Binder variants against a cyanobacterial DUF86 protein

The target was a DUF86 domain-containing protein from Cyanobacteriota.

Target sequence: MSSSRSEQARIQDILNSITSIQKHVANLDFDDFCGNETIQKAVLYDLIVIGEPAKNISSETQAKANIPWHLMGDMRNIMAHEYFQVNLKITWSTIQNNLPTVIEPLEKLLRNLR

Starting binder sequence: PSKEEAEQALKSYIKQSEEYIALSKELKELAKDNKKLVKKIEGLIDQLEAIRDYSKELLAAGDYEDEEMIKAAEFGLEWAKFRYGVLVKEYEAQ

The two are predicted to dock like this:
Amino acid sequence: MSSSRSEQARIQDILNSITSIQKHVANLDFDDFCGNETIQKAVLYDLIVIGEPAKNISSETQAKANIPWHLMGDMRNIMAHEYFQVNLKITWSTIQNNLPTVIEPLEKLLRNLR
Amino acid sequence: PSKEEAEQALKSYIKQSEEYIALSKELKELAKDNKKLVKKIEGLIDQLEAIRDYSKELLAAGDYEDEEMIKAAEFGLEWAKFRYGVLVKEYEAQ
Repeated sequence: MSSSRSEQARIQDILNSITSIQKHVANLDFDDFCGNETIQKAVLYDLIVIGEPAKNISSETQAKANIPWHLMGDMRNIMAHEYFQVNLKITWSTIQNNLPTVIEPLEKLLRNLR
Repeated sequence: PSKEEAEQALKSYIKQSEEYIALSKELKELAKDNKKLVKKIEGLIDQLEAIRDYSKELLAAGDYEDEEMIKAAEFGLEWAKFRYGVLVKEYEAQ
């Protein structure tokens, strides 16, 4: 039987990872990101660690937020392109365009579980 | 996947990306008076163009037996399709 406190912790872990990514790329443009391998690795690590907490959120809880839970859980698929410039475009787009869309729904979900 | 399956997948991702680029440009025109929403739609178009270009590069290289590279393209496309749906709802709610 899953506890809502453990799901709260998992949602918080996802939010913390997204916040860490945003801090890493603050004040960077795409060219800066492509030229900084240390930032690239830090961002990829934060993206990948989203997967396990996202996979372990119950269907009932997932239904309360309109976010792509299966894509969140499969975040490691982004790793396939760590060393290619084209893959950096997809990684950057994920950071800049996709992750911001899930922050508010996740924050609302977390408040409703508390 | 086989070479044929990978080729078909990449061609499908290119076609879907082009379809969603066209849809997103239409949405941008509809939303033109909402500059904040226009900016979000432009970001989606950039994302779709990156996926299309990535898929084209993989297809042109002819060496796409790396399953993880095909999955990365699919992953990006599925996110973009979700994002399009979100922006349509935002437009409808304004």

Nothing here was measured: all structures and binding effects are computational predictions.

The first variant combined the binder swaps E68F and F75R, and was predicted to be neutral. Both sat in helix 3. E68 had only grazed target N77 and A80, whereas F68 rested against target H81. F75 had covered target L71, D74, M75, N77 and I78, while R75 kept the I78 contact and formed a salt bridge with D74. The binder also lost contacts with target S93 and N97, so gains and losses may have cancelled. The starting design remained the incumbent.

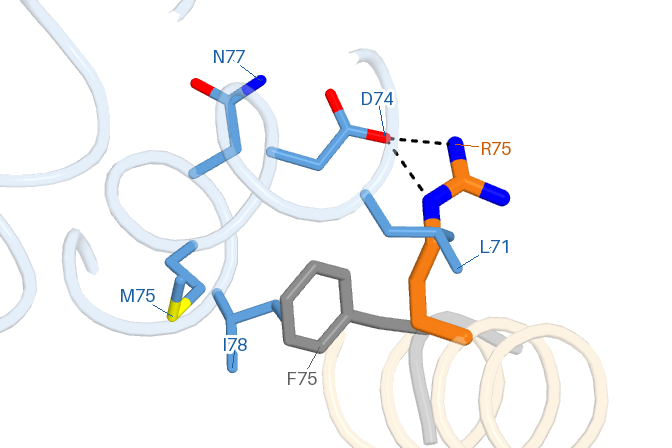
Binder swap F75R, with the old side chain in gray, the new one in orange, and target L71, D74, M75, N77 and I78 in blue. Dashes in these pictures mark polar contacts in a single prediction; only those that persist from model to model count as bonds in the text.

E68G alone was predicted to be beneficial. The marginal contacts of the glutamate disappeared, and glycine made no lasting ones, so added contact did not explain the gain. Removing a negative charge near target E82 may have relieved repulsion, or spared the cost of stripping water from an unpaired carboxylate. E68G was carried forward.

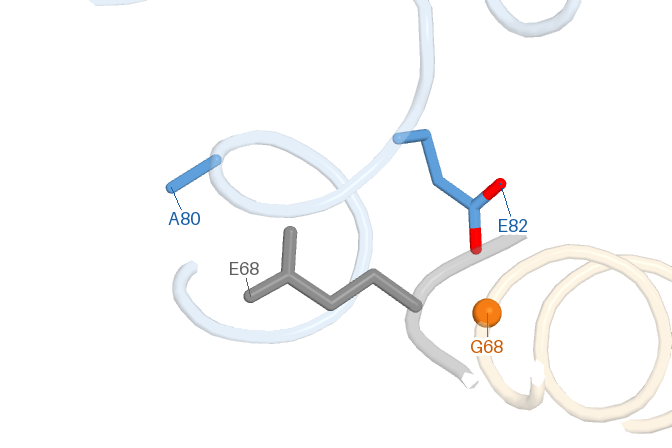
Binder swap E68G beside target A80 and E82.

With A72K and E78F, both in helix 3, computed binding went down sharply. A72 had lain just within reach of target N87 and I90, and binder E78 had leaned on target L71. The variant could not be placed reliably, leaving its contacts unknown. A long, charged lysine may have been hard to accommodate near the hydrophobic I90, but neither swap was tested alone. Both were dropped.

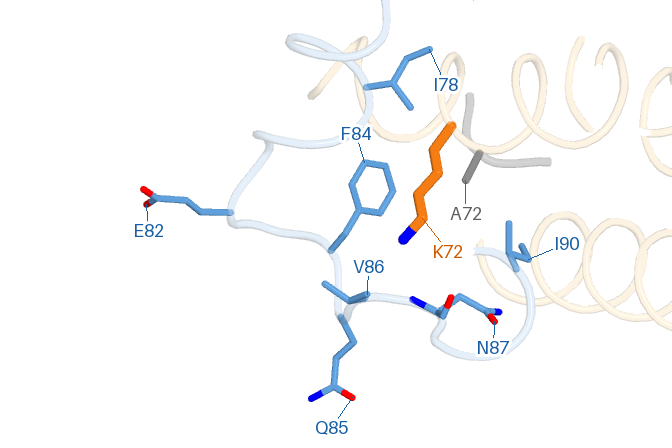
Binder swap A72K among target residues including I78, V86, N87 and I90.

Pairing A72Q with F75N made the modelled interaction much stronger. Q72 reached well beyond the alanine, contacting target I78, V86, N87 and I90 and hydrogen bonding to the N87 backbone and to target T91. N75 gave up the phenylalanine's nonpolar contacts with target L71 and M75, kept I78, and made a hydrogen bond to the L71 backbone. Binder Y54 also regained contact with N87 and I90. Neutral amides plausibly suited this surface because they could satisfy polar groups among hydrophobic residues without burying a charge, though the credit could not be divided between them. This variant became the incumbent.

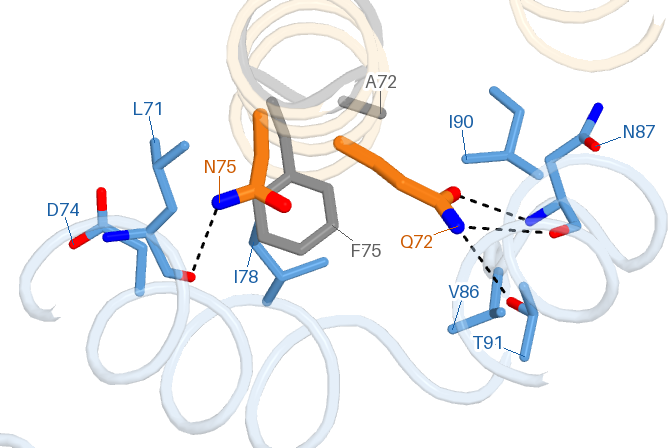
Binder swaps A72Q and F75N with target L71, D74, I78, V86, N87, I90 and T91.

For M69P with L87F, the predicted effect was positive. M69, near the start of helix 3, had touched target Q85, while proline held no consistent contact. Binder position 87, farther along the helix, engaged the target with neither side chain. The contacts offered no clear explanation, although proline is often tolerated in a helix's first turn and may have steadied it. Both swaps were kept.

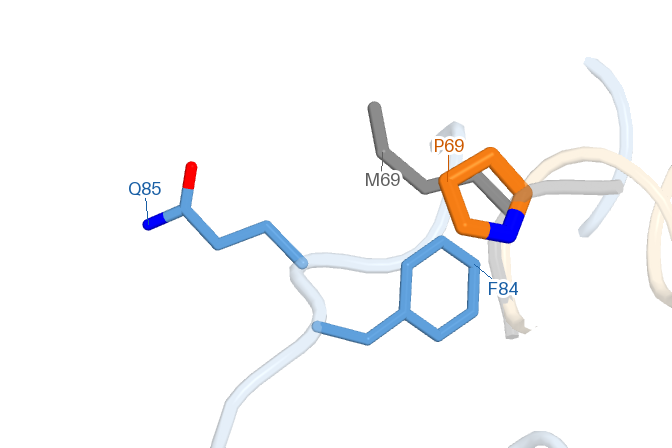
Binder swap M69P near target F84 and Q85.

I51V with F82R left computed binding about the same. In helix 2, V51 settled against target I90, which the isoleucine had only brushed. In helix 3, F82 had lain along target N66, I67 and P68; arginine kept P68 and hydrogen bonded to the N66 backbone. New polar contacts may have compensated for the lost aromatic surface. The incumbent stayed.

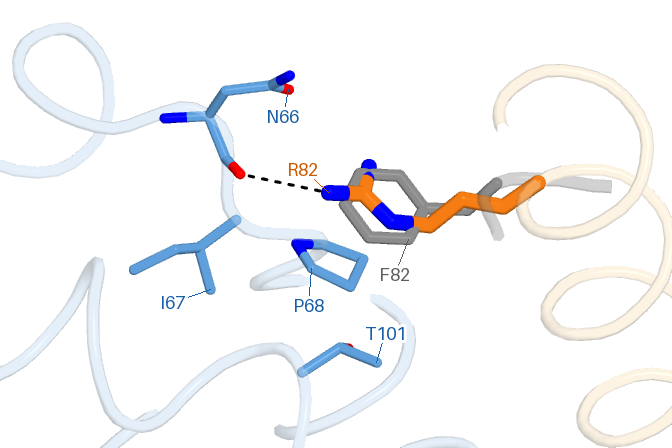
Binder swap F82R with target N66, I67, P68 and T101.

P69L was predicted to be deleterious. Leucine restored the contact with target Q85 that proline had lacked, yet this brought no net benefit. As a single swap, it suggested that proline itself was useful, perhaps through its rigid backbone or compact shape. P69 was retained.

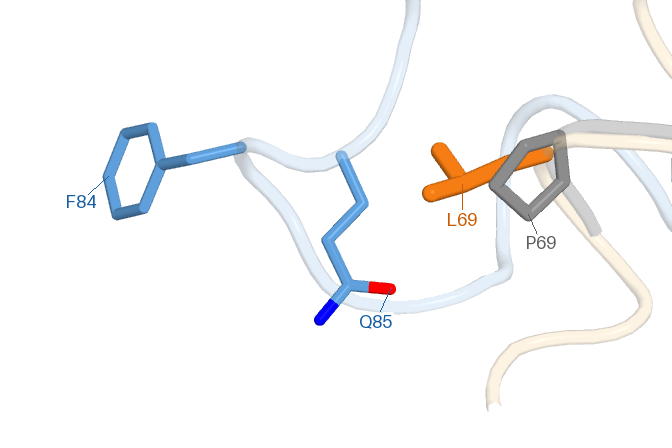
Binder swap P69L beside target F84 and Q85.

The modelled interaction got weaker with Y54T and K71V. In helix 2, threonine still touched target N87 and I90, as tyrosine had. In helix 3, valine made firmer contact with target I78 than lysine had. A small side chain may have replaced the aromatic ring poorly, and both new residues are beta-branched, which tends to destabilize helices. Either swap could have been responsible, and neither was kept.

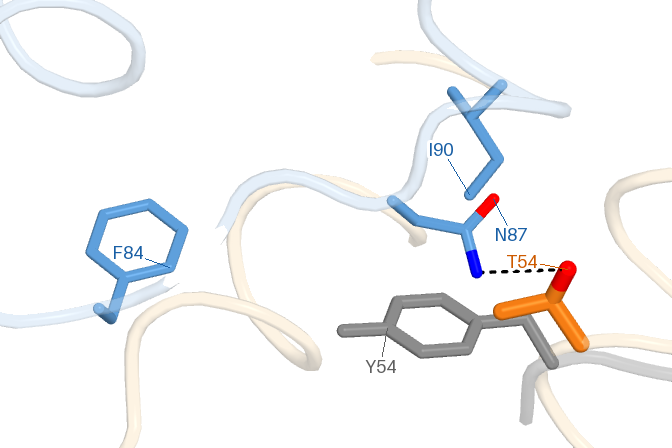
Binder swap Y54T with target F84, N87 and I90.

Y54S with G68W had a strongly negative predicted effect. Serine hydrogen bonded to target N87 but lost the ring's packing against N87 and I90. Tryptophan spread over target N77, I78, H81 and E82, where glycine had made no contact, and binder Q72 lost its contact with target V86. The bulky ring may have disturbed the neighboring fit, or losing tyrosine may have outweighed the added surface. The incumbent was unchanged.

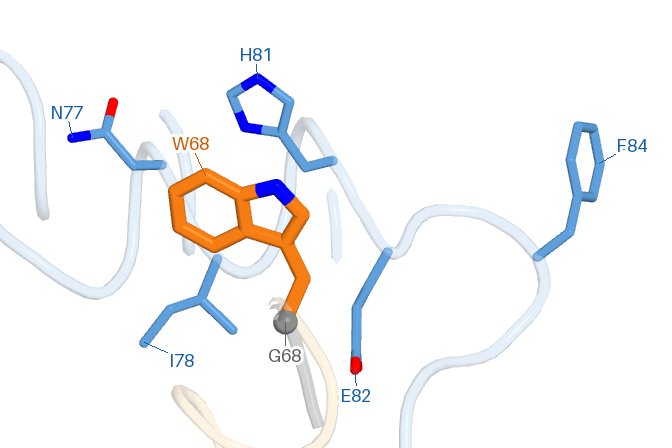
Binder swap G68W with target N77, I78, H81, E82 and F84.

When Y54K was combined with E78N, computed binding went down. K54 still lay against target N87 and I90, and N78, like the glutamate before it, against target L71. Several contacts appeared elsewhere, but binder Q72 parted from target I78. The result was consistent with a preference for tyrosine at 54, without isolating it. The pair was set aside.

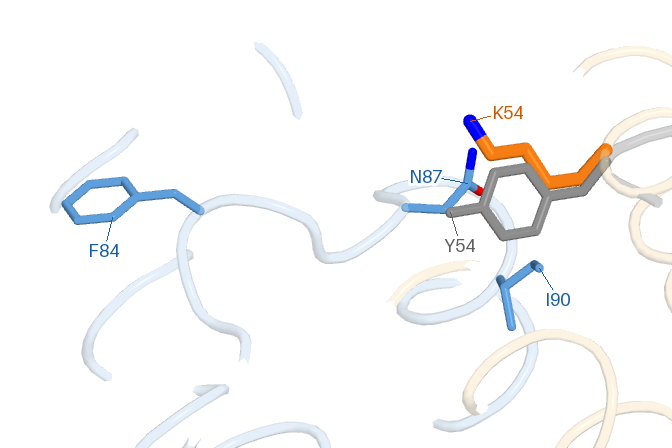
Binder swap Y54K near target F84, N87 and I90.

G43L with G68W was predicted to be strongly deleterious. G43, in helix 2, had just reached target N97, and G68 had made no stable contact. No trustworthy binding arrangement emerged for the variant. Crowding from two large side chains in place of glycines was a plausible cause, and both glycines stayed.

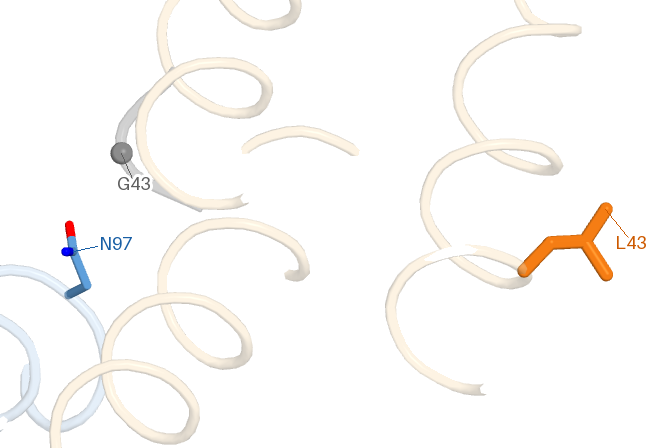
Binder swap G43L near target N97, with the variant superimposed on the earlier design's pose.

G43E and P69I together weakened the modelled interaction. Glutamate, like glycine, only skimmed target N97, adding a charge with no evident partner. Isoleucine touched target Q85, as leucine had at that position, and binder K71 gained contact with target I78. Given the P69L result, losing proline could have been enough to explain the decline, so the effect of G43E remained uncertain. Neither swap was adopted.

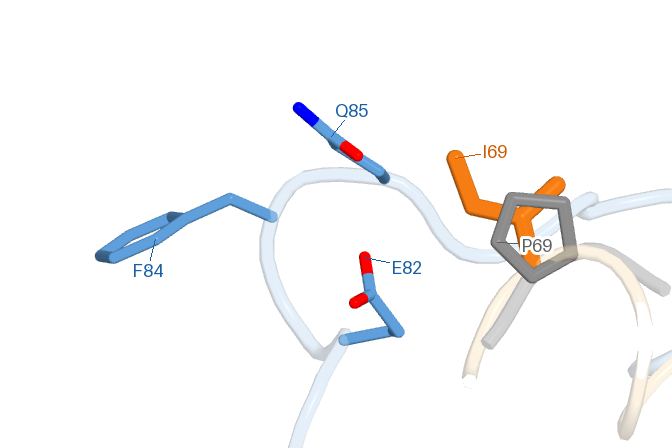
Binder swap P69I with target E82, F84 and Q85.

With R83T in helix 3, computed binding went up. Arginine had contacted target N97, N98 and T101, hydrogen bonding to the N97 backbone and to T101. Threonine instead hydrogen bonded to N98. Meanwhile binder Q47 gained a hydrogen bond to target N97, binder W79 reached target M75, and binder K71 closed against target I78. The shorter side chain may have let the surrounding interface seat better. R83T joined the incumbent.

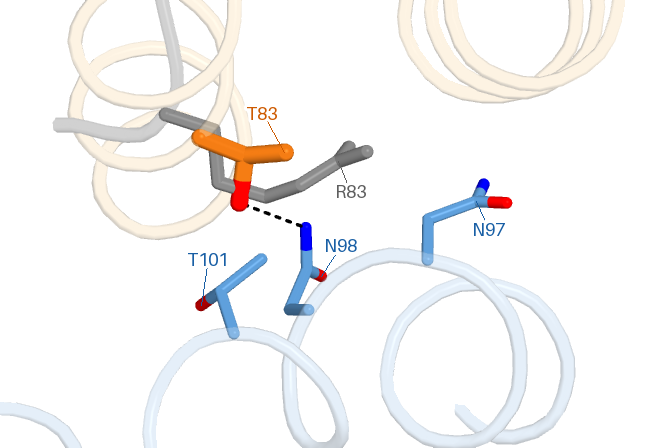
Binder swap R83T with target N97, N98 and T101.

L44V with V86L was predicted to be neutral. Position 44 in helix 2 stayed at the fringe of target N97, and position 86 in helix 3 met target T101 with either side chain. These conservative hydrophobic swaps apparently changed little, and they were not carried forward.

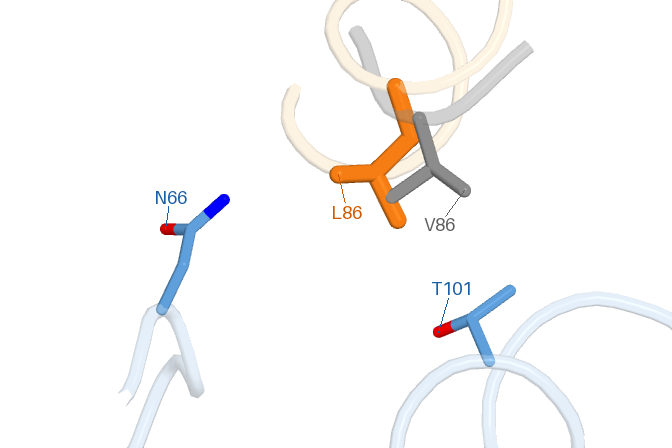
Binder swap V86L beside target N66 and T101.

L44M made no appreciable difference to computed binding. Methionine had the same glancing contact with target N97 as leucine, while binder A50 lost contact with target K89. Position 44 seemed to contribute little directly, and leucine was retained.

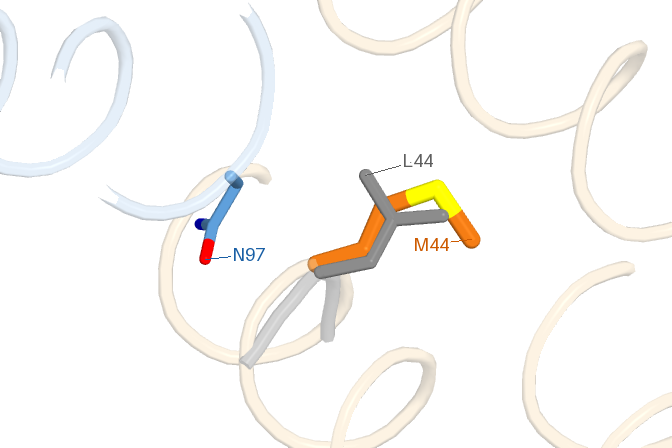
Binder swap L44M near target N97.

After N75Q, the modelled interaction was about as strong as before. The longer amide lost the hydrogen bond to the target L71 backbone and only brushed target L71, D74, N77 and I78. Elsewhere, binder D46 gained a salt bridge with target K89, and binder D66 lost both a hydrogen bond to target Q85 and its like-charge approach to target E82. These shifts may have balanced out, or the asparagine's hydrogen bond may have mattered little. N75 stayed.

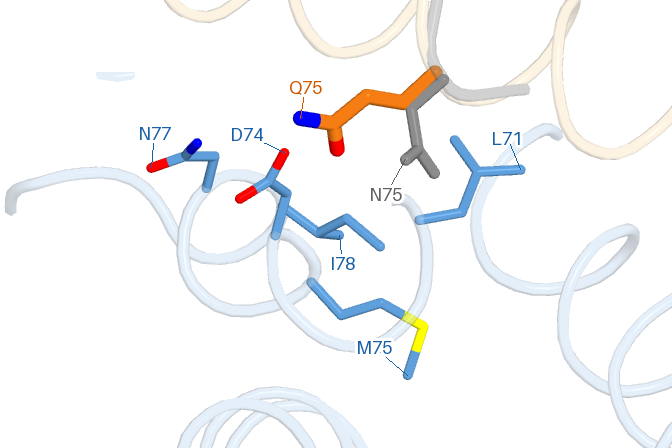
Binder swap N75Q with target L71, D74, M75, N77 and I78.

The best design overall carried E68G, M69P, A72Q, F75N, R83T and L87F. Its predicted binding was much stronger than that of the start, and its interface was modelled with confidence.

Final binder sequence: PSKEEAEQALKSYIKQSEEYIALSKELKELAKDNKKLVKKIEGLIDQLEAIRDYSKELLAAGDYEDEGPIKQAENGLEWAKFTYGVFVKEYEAQ

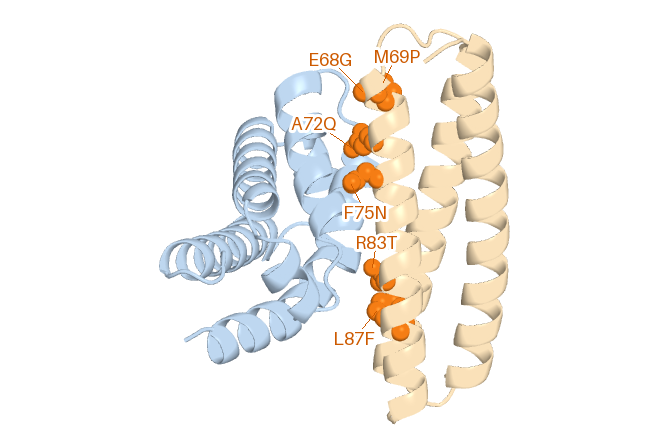
The whole final complex, with the target in pale blue, the binder in pale orange, and side chains that differ from the start as orange spheres.

Taken together, the predictions favored an interface led by binder helix 3. W79 lay in a largely hydrophobic patch including target P68, L71, M72, M75, L99 and V102, although it was never varied. Beside it, binder F82 covered target N66 through P68, where arginine also appeared tolerable. Helix 2 added Q47, hydrogen bonded to target N97 and N98, and Y54 against target N87 and I90. Every variant that replaced Y54 had weaker computed binding, though each carried a second swap.

Around these aromatic residues, the predictions favored uncharged polar side chains on the binder: glutamine at 72 reaching target N87 and T91, an amide of either length at 75, and threonine over arginine at 83, facing target N98. At the start of helix 3 they favored glycine over glutamate at 68 and proline over larger aliphatic residues at 69. Lysine at 72, tryptophan at 68 and leucine at 43 appeared only in variants with large predicted losses, making them choices to avoid, with the caution that none was tested alone.